Client: My target is a lysozyme from Comamonadaceae, with this sequence: MAVTSAILAAWMLAEGFSAEPIIPTKGDVPTIGHGATHYEDGTRVRMDDPPITRQRAYDLAYNILDKTYAACVRKSLGETLVLPEEFGIAVDFAGQYGCAKWNSSSMRKKTQEGDYKGACHSYPLYKFSAGYDCSTPGNKRCGGVWARSLKREADCLKAQP

The starting minibinder has 70 residues: DILELMRMTIDELIKYAREKLGFSDEEIEKVKKEAQEMLDLLEGLSDEEREEDYKVALAAFVDEAAAARQ

The predicted pose of the binder on its target:
């Protein structure tokens, strides 16, 4: 199962763009392009890596979402059937928080238990960035983290029968 | 191919949707609205970043709409 073009675009836009390696928030690992922490061969991004073009960033974002995050979400769900929308949201989450966080998440657990609406409602639990509560009203550090968590919940619920 | 659509300019993408994919004016306005709604979730963009992000979103919604038509 592959991510949709809308999920790819949403992920790229939410991660923003950097031609050069950056550490987006203190305590994070280096990222390049649209939030990629590693290249297609598994090599981690380092702060002394050379800049990439916008076109390379598109290719990288697509390949990482497909080959790393979509793969780990598929593996974690095994034979559990999900809607394309549910799959795309899970991949978007794994791209932001990592496969380990998805694997241990309430969303993954409840999905495998058949509690799809309960899984949707679990997305807002993920509202912290480097220990800061991004749901804090008026904050300028990471309000986007909170908005993204709420959108995942809303999109997930919209896909339900 | 979504990556090929993302290489187009906004004008090229609209022309492609209309001429090669057969999109009506209504379908073009729908994908434009969807792209703008995705952008409305973002903050702090420069004019250049906004235009590029709009193009990426537009390409994605054109691609999805084309797939739905088969």
């Amino acid at each position: 199962m592959a991510v949709t073009s809308a999920i790819l675009a949403a992920w790229m836009l939410a991660e923003g763009f950097s031609a050069e390696p950056i550490i987006p928030t203190k305590g994070d690992v280096p990222t390049i392009g649209h939030g990629a922490t590693h290249y297609e061969d598994g090599t981690r991004v380092r702060m002394d890596d050379p800049p990439i073009t916008r076109q390379r960033a598109y290719d990288l974002a697509y390949n990482i979402l497909d080959k790393t995050y979509a793969a780990c979400v598929r593996k974690s769900l095994g034979e559990t059937l999900v809607l394309p929308e549910e799959f795309g949201i899970a991949v978007d989450f794994a791209g932001q928080y990592g496969c380990a966080k998805w694997n241990s998440s309430s969303m993954r657990k409840k999905t495998q238990e058949g509690d799809y609406k309960g899984a949707c409602h679990s997305y807002p639990l993920y509202k912290f960035s480097a220990g800061y509560d991004c749901s804090t009203p008026g904050n300028k550090r990471c309000g986007g983290v909170w908005a993204r968590s709420l959108k995942r919940e809303a999109d997930c619920l919209k896909a339900q029968p | 191919d979504i990556l090929e659509l993302m290489r187009m300019t906004i004008d090229e993408l609209i022309k492609y949707a209309r001429e090669k994919l057969g999109f009506s004016d209504e379908e073009i306005e729908k994908v434009k609205k969807e792209a703008q709604e995705m952008l409305d979730l973002l903050e702090g963009l420069s004019d250049e970043e906004r235009e590029e992000d709009y193009k990426v979103a537009l390409a994605a919604f054109v691609d999805e709409a084309a797939a739905a038509r088969q």

Where does it sit?

Consultant: Mainly against two target helices, one bearing S5, L8, A9, M12 and L13, the other R54, Q55, Y58, D59 and Y62. All structures here, and all gains and losses, are computed rather than measured.

Client: Do I2→T and L42→P make this a better or a worse binder?

Consultant: A far worse one, by prediction. Binder I2 rests against target S5 and L8, and binder L42 against target L13. The variant cannot be placed reliably, so its contacts are unknown. Threonine offers less nonpolar surface, and proline may distort the loop. The start remains the reference, meaning the best design so far.

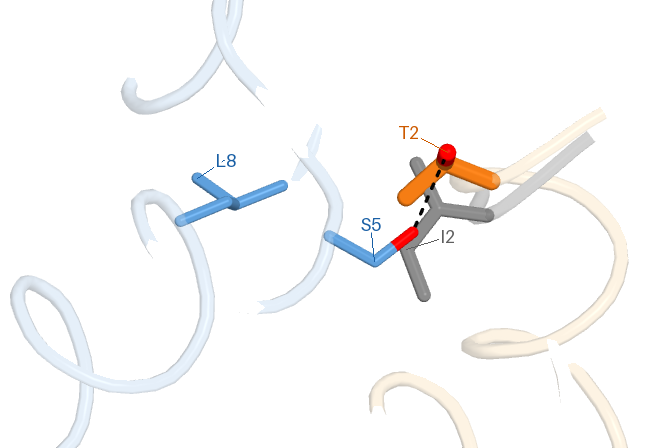
Binder I2→T beside target S5 and L8, with the old side chain gray, the new one orange and target residues blue. Each close-up shows one of several predicted models, with close polar atoms joined by dashes; the discussion ignores those that don't recur across predictions.

Client: Would L42→Q with D53→N be a step backward?

Consultant: No, a large predicted step forward, and both enter the reference. Binder Q42 keeps the loop's contact with target L13 and adds a hydrogen bond to its backbone, which leucine's side chain cannot make. Binder N53, in helix 4, touches that same leucine as aspartate did, but without a charge beside a nonpolar group. Either mutation could drive the gain.

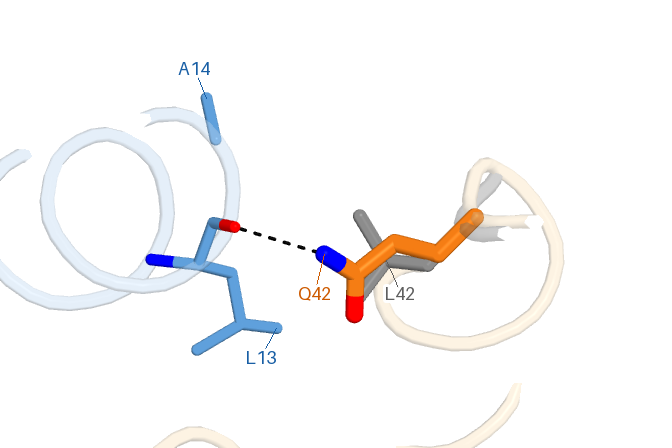
Binder L42→Q beside target L13 and A14.

Client: Is I2→Q with A60→I deleterious to binding?

Consultant: Yes, severely so in the prediction, which settles on no clear arrangement. Binder position 2 turns polar, while binder A60, which lies against target S5, becomes a branched residue that may not fit.

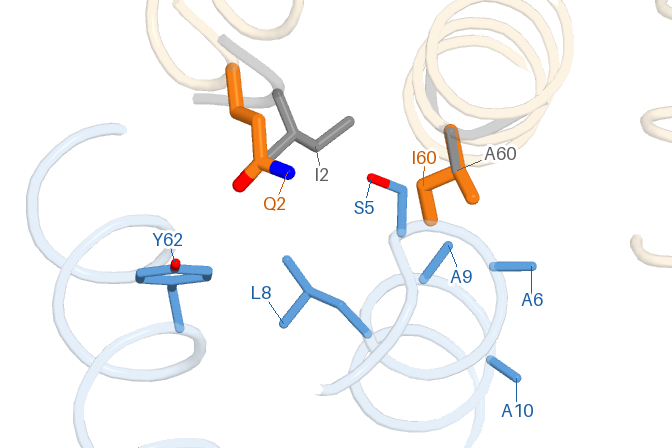
Binder I2→Q and A60→I laid onto the earlier pose, near target S5, L8, A9 and Y62.

Client: Is the binder better or worse with Q42→N and E64→Y?

Consultant: Much worse, as modelled, with no dependable placement. The shorter asparagine may miss the backbone of target L13. Binder E64 hydrogen-bonds to target T4 and the backbone of S5 and A6, a role a bulky ring may fill poorly.

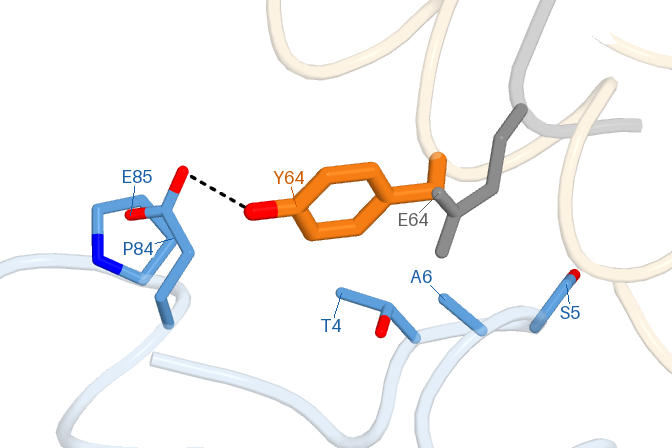
Binder E64→Y near target T4, S5 and A6.

Client: Would Q42→N with A60→V set the binder back?

Consultant: Yes, predicted binding worsens sharply, and the new contacts are uncertain. The loop's hydrogen bond is again at risk, and valine may crowd target S5. Asparagine is never tested alone, so the blame stays unresolved.

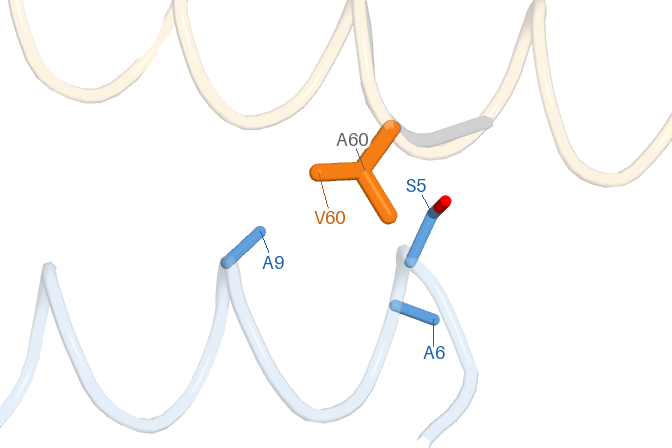
Binder A60→V laid onto the earlier pose, near target S5, A6 and A9.

Client: Are Q42→S and D63→W harmful?

Consultant: Yes, they are predicted to be very harmful, leaving no credible complex. Both alter hydrogen-bonding residues: serine probably falls short of target L13, and tryptophan replaces the compact carboxylate that bonds to target S5.

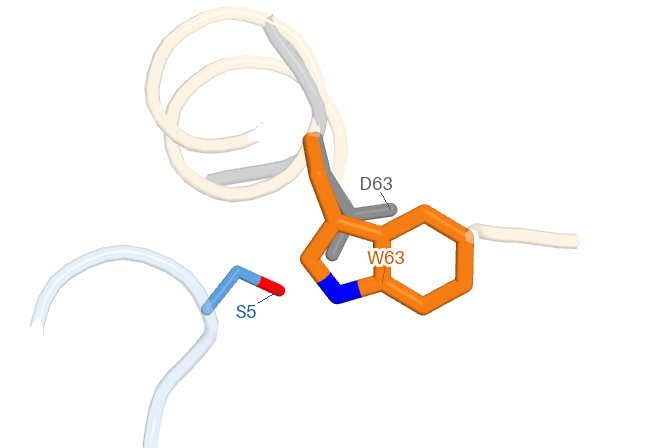
Binder D63→W laid onto the earlier pose, beside target S5.

Client: How about L3→Y with R7→Y, better or worse?

Consultant: Far worse, computationally. In helix 1, binder L3 lies against target Y58, D59 and Y62, while binder R7 touches target Q55 and forms a salt bridge with D59. The variant's position is unclear, but tyrosine cannot supply that charge, and two rings may be too bulky.

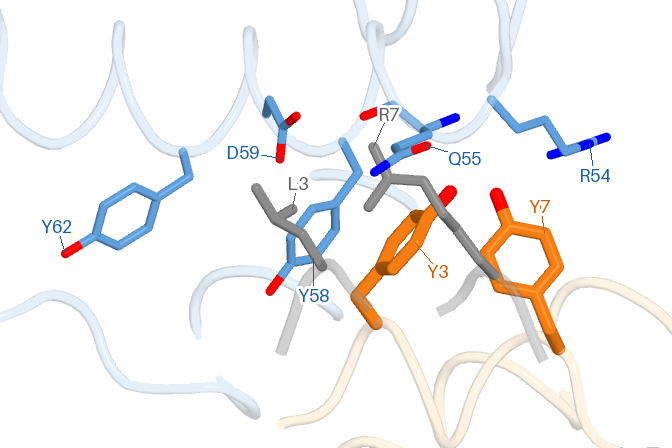
Binder L3→Y and R7→Y near target Q55, Y58, D59 and Y62.

Client: Would M6→K with E52→R lose ground?

Consultant: Yes, a great deal of predicted ground, and no reliable structure emerges. Binder M6 nestles among target L8, M12 and Y58, an unlikely home for a charge. Binder E52 hydrogen-bonds to target Y58 and lies against R54, which could repel an arginine.

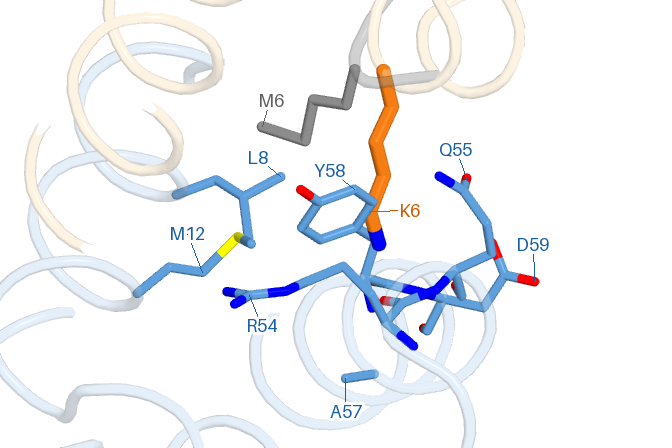
Binder M6→K laid onto the earlier pose, near target L8, M12 and Y58.

Client: Is V56→L with A60→I deleterious?

Consultant: Yes, strongly, according to the prediction. Binder V56 meets target A9 and L13, one helical turn from binder A60. Enlarging both may hold helix 4 off the target, though there is no trustworthy pose to show it.

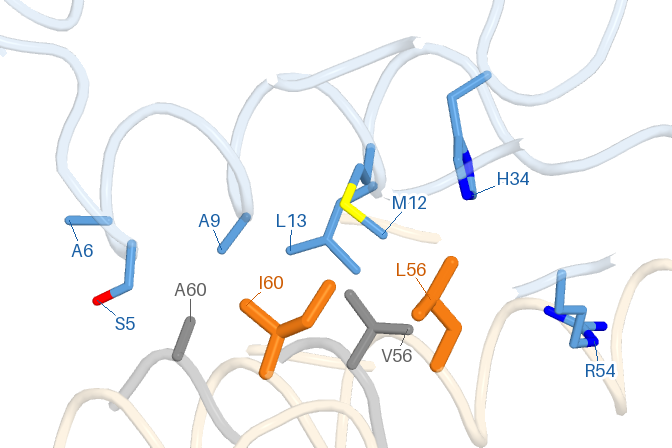
Binder V56→L and A60→I near target S5, A9, M12 and L13.

Client: Do I2→N and E52→V give a better or a worse binder?

Consultant: A far worse one is expected, with its placement unresolved. Asparagine gives up isoleucine's nonpolar bulk near target S5. Valine can neither hydrogen-bond to target Y58 nor complement the charge of target R54.

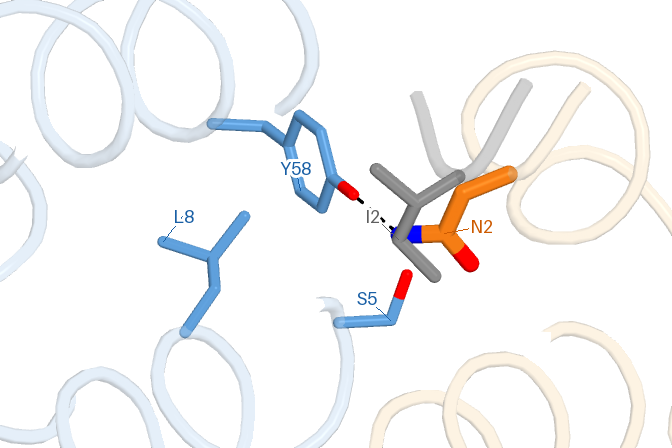
Binder I2→N near target S5, L8 and Y58.

Client: Would L3→V with L41→E be a move backward?

Consultant: No, a predicted move forward, and both join the reference. Binder V3 still meets target Y58 and Y62. In helix 3, binder L41 has no consistent partner, whereas E41 forms a salt bridge with target K151. Binder E52 also gains one with target R54. The charge pairs may explain the gain, but neither mutation is isolated.

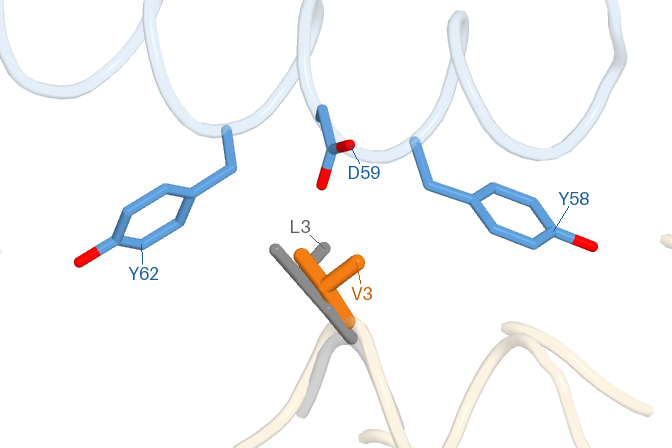
Binder L3→V beside target Y58, D59 and Y62.

Client: Do M6→G and E41→V damage binding?

Consultant: Yes, the computed damage is large, and the binder finds no definite seat. Glycine removes the side chain lying among target L8, M12 and Y58 and may loosen helix 1. Valine cannot keep the salt bridge to target K151.

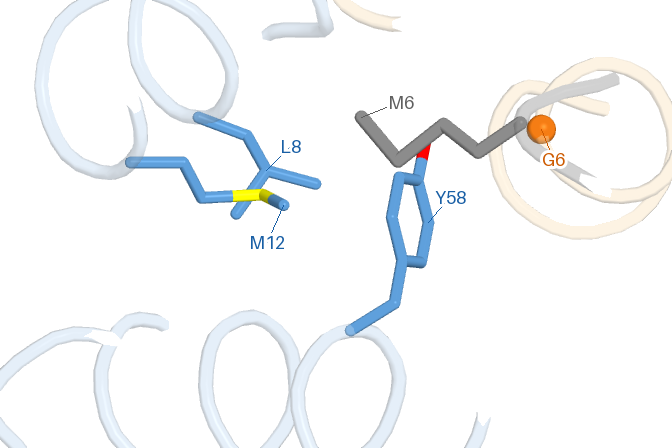
Binder M6→G beside target L8, M12 and Y58.

Client: Does N53→S with A60→I leave the binder better or worse?

Consultant: Much worse in the prediction, with no contacts to rely on. Serine may lose touch with target L13. Every pair that enlarges binder A60 fares badly, which suggests, without proving, that space near target S5 is tight.

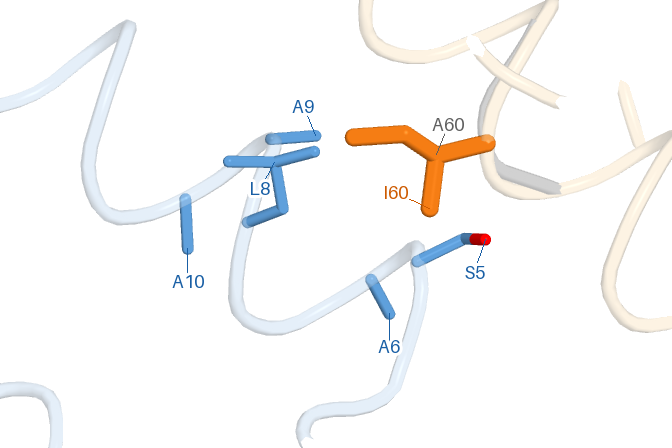
Binder A60→I laid onto the earlier pose, near target S5, A6 and A9.

Client: Would M6→F with V56→I be a setback?

Consultant: No, a predicted advance, and the reference takes both. Binder F6 keeps methionine's contacts with target L8, M12 and Y58, including a backbone hydrogen bond to that tyrosine, and also reaches target S5 and A9. Binder I56 meets target A9, M12 and L13, as valine does. Together they plausibly fill this nonpolar patch better, although binder I2 loses target L8 and binder M38 loses target A9 and A10.

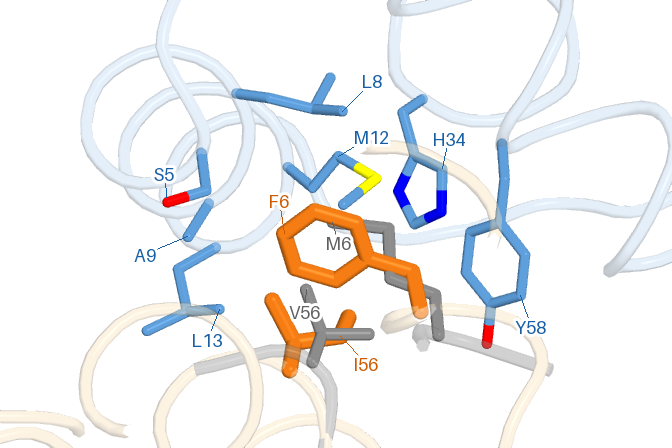
Binder M6→F and V56→I among target S5, L8, A9, M12, L13 and Y58.

Client: Is I2→A with D63→K detrimental?

Consultant: Yes, heavily, as modelled. Binder I2 touches target T4, S5 and Y62, while alanine holds no lasting contact. Binder K63 touches target Y58, giving up aspartate's hydrogen bond to target S5. Binder V3 and F6 lose contacts too, suggesting a wider shift.

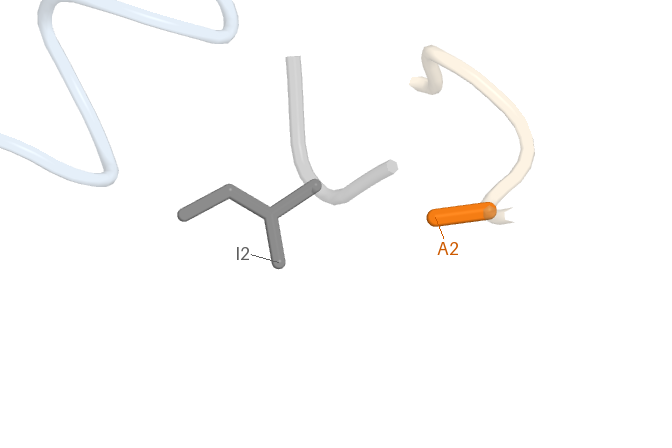
Binder I2→A, with the old binder laid onto the new pose and no target residue close enough to draw.

Client: Are we better or worse off with Q42→R and I56→M?

Consultant: Far worse off, by prediction. Binder R42 keeps the hydrogen bond to the backbone of target L13 but no longer nestles against that residue. Binder M56 trades target A9 for Y58, and binder F6 loses target S5. These modest changes do not fully explain so large a drop.

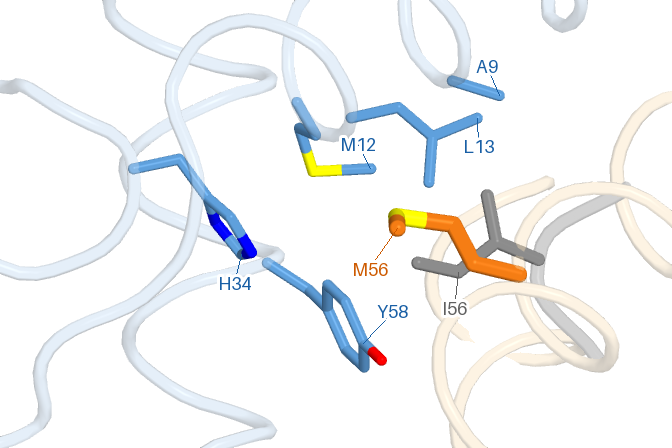
Binder I56→M near target A9, M12, L13 and Y58.

Client: Would I56→L with E64→L be a step backward?

Consultant: Yes, predicted binding worsens. Binder L56 also trades target A9 for Y58, and binder A60 loses target S5, so side-chain shape may matter for seating helix 4. Binder E64 only grazes target S5 and A6 in this reference, and leucine there finds no regular partner.

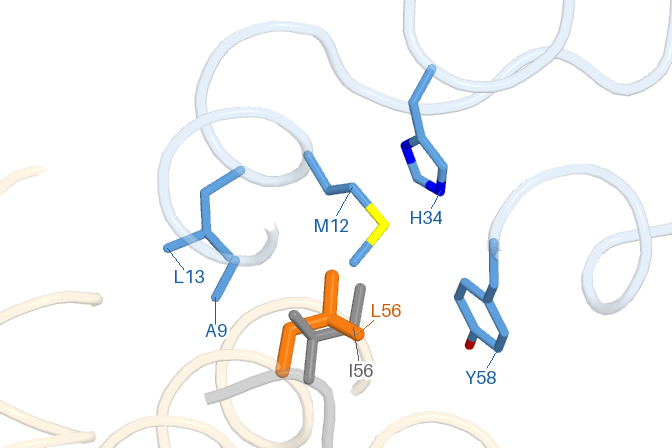
Binder I56→L near target A9, M12, L13 and Y58.

Client: Which design comes out best overall?

Consultant: The one carrying L3→V, M6→F, L41→E, L42→Q, D53→N and V56→I. It is predicted to be far better than the start, with a confidently modelled interface: DIVELFRMTIDELIKYAREKLGFSDEEIEKVKKEAQEMLDEQEGLSDEEREENYKIALAAFVDEAAAARQ

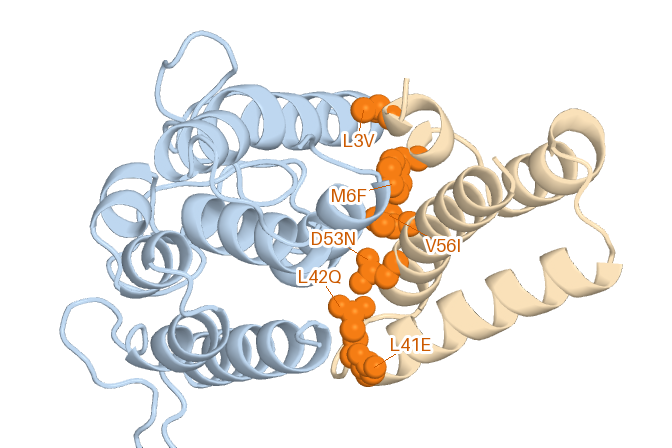
The final complex, with the target pale blue, the binder pale orange and side chains that differ from the start as orange spheres.

Client: What does this target want from a binder?

Consultant: The predictions favor a nonpolar center, with binder F6 and I56 covering target L8, A9, M12 and L13 between them, and aliphatic binder I2 and V3 alongside, near target Y62. Around that they favor matched polar partners: binder Q42 for the backbone of target L13, binder D63 for target S5, binder R7 for target D59, and binder E52 for target R54 and Y58. Neutral N53 and acidic E41 in the binder both accompany gains, though the latter's salt bridge is absent from the final interface.

Since the mutations come in pairs, single-position lessons are inferences. Still, the predictions argue against enlarging binder A60, making position 2 small or polar, putting lysine or glycine at 6 or leucine or methionine at 56, and replacing those matched polar partners.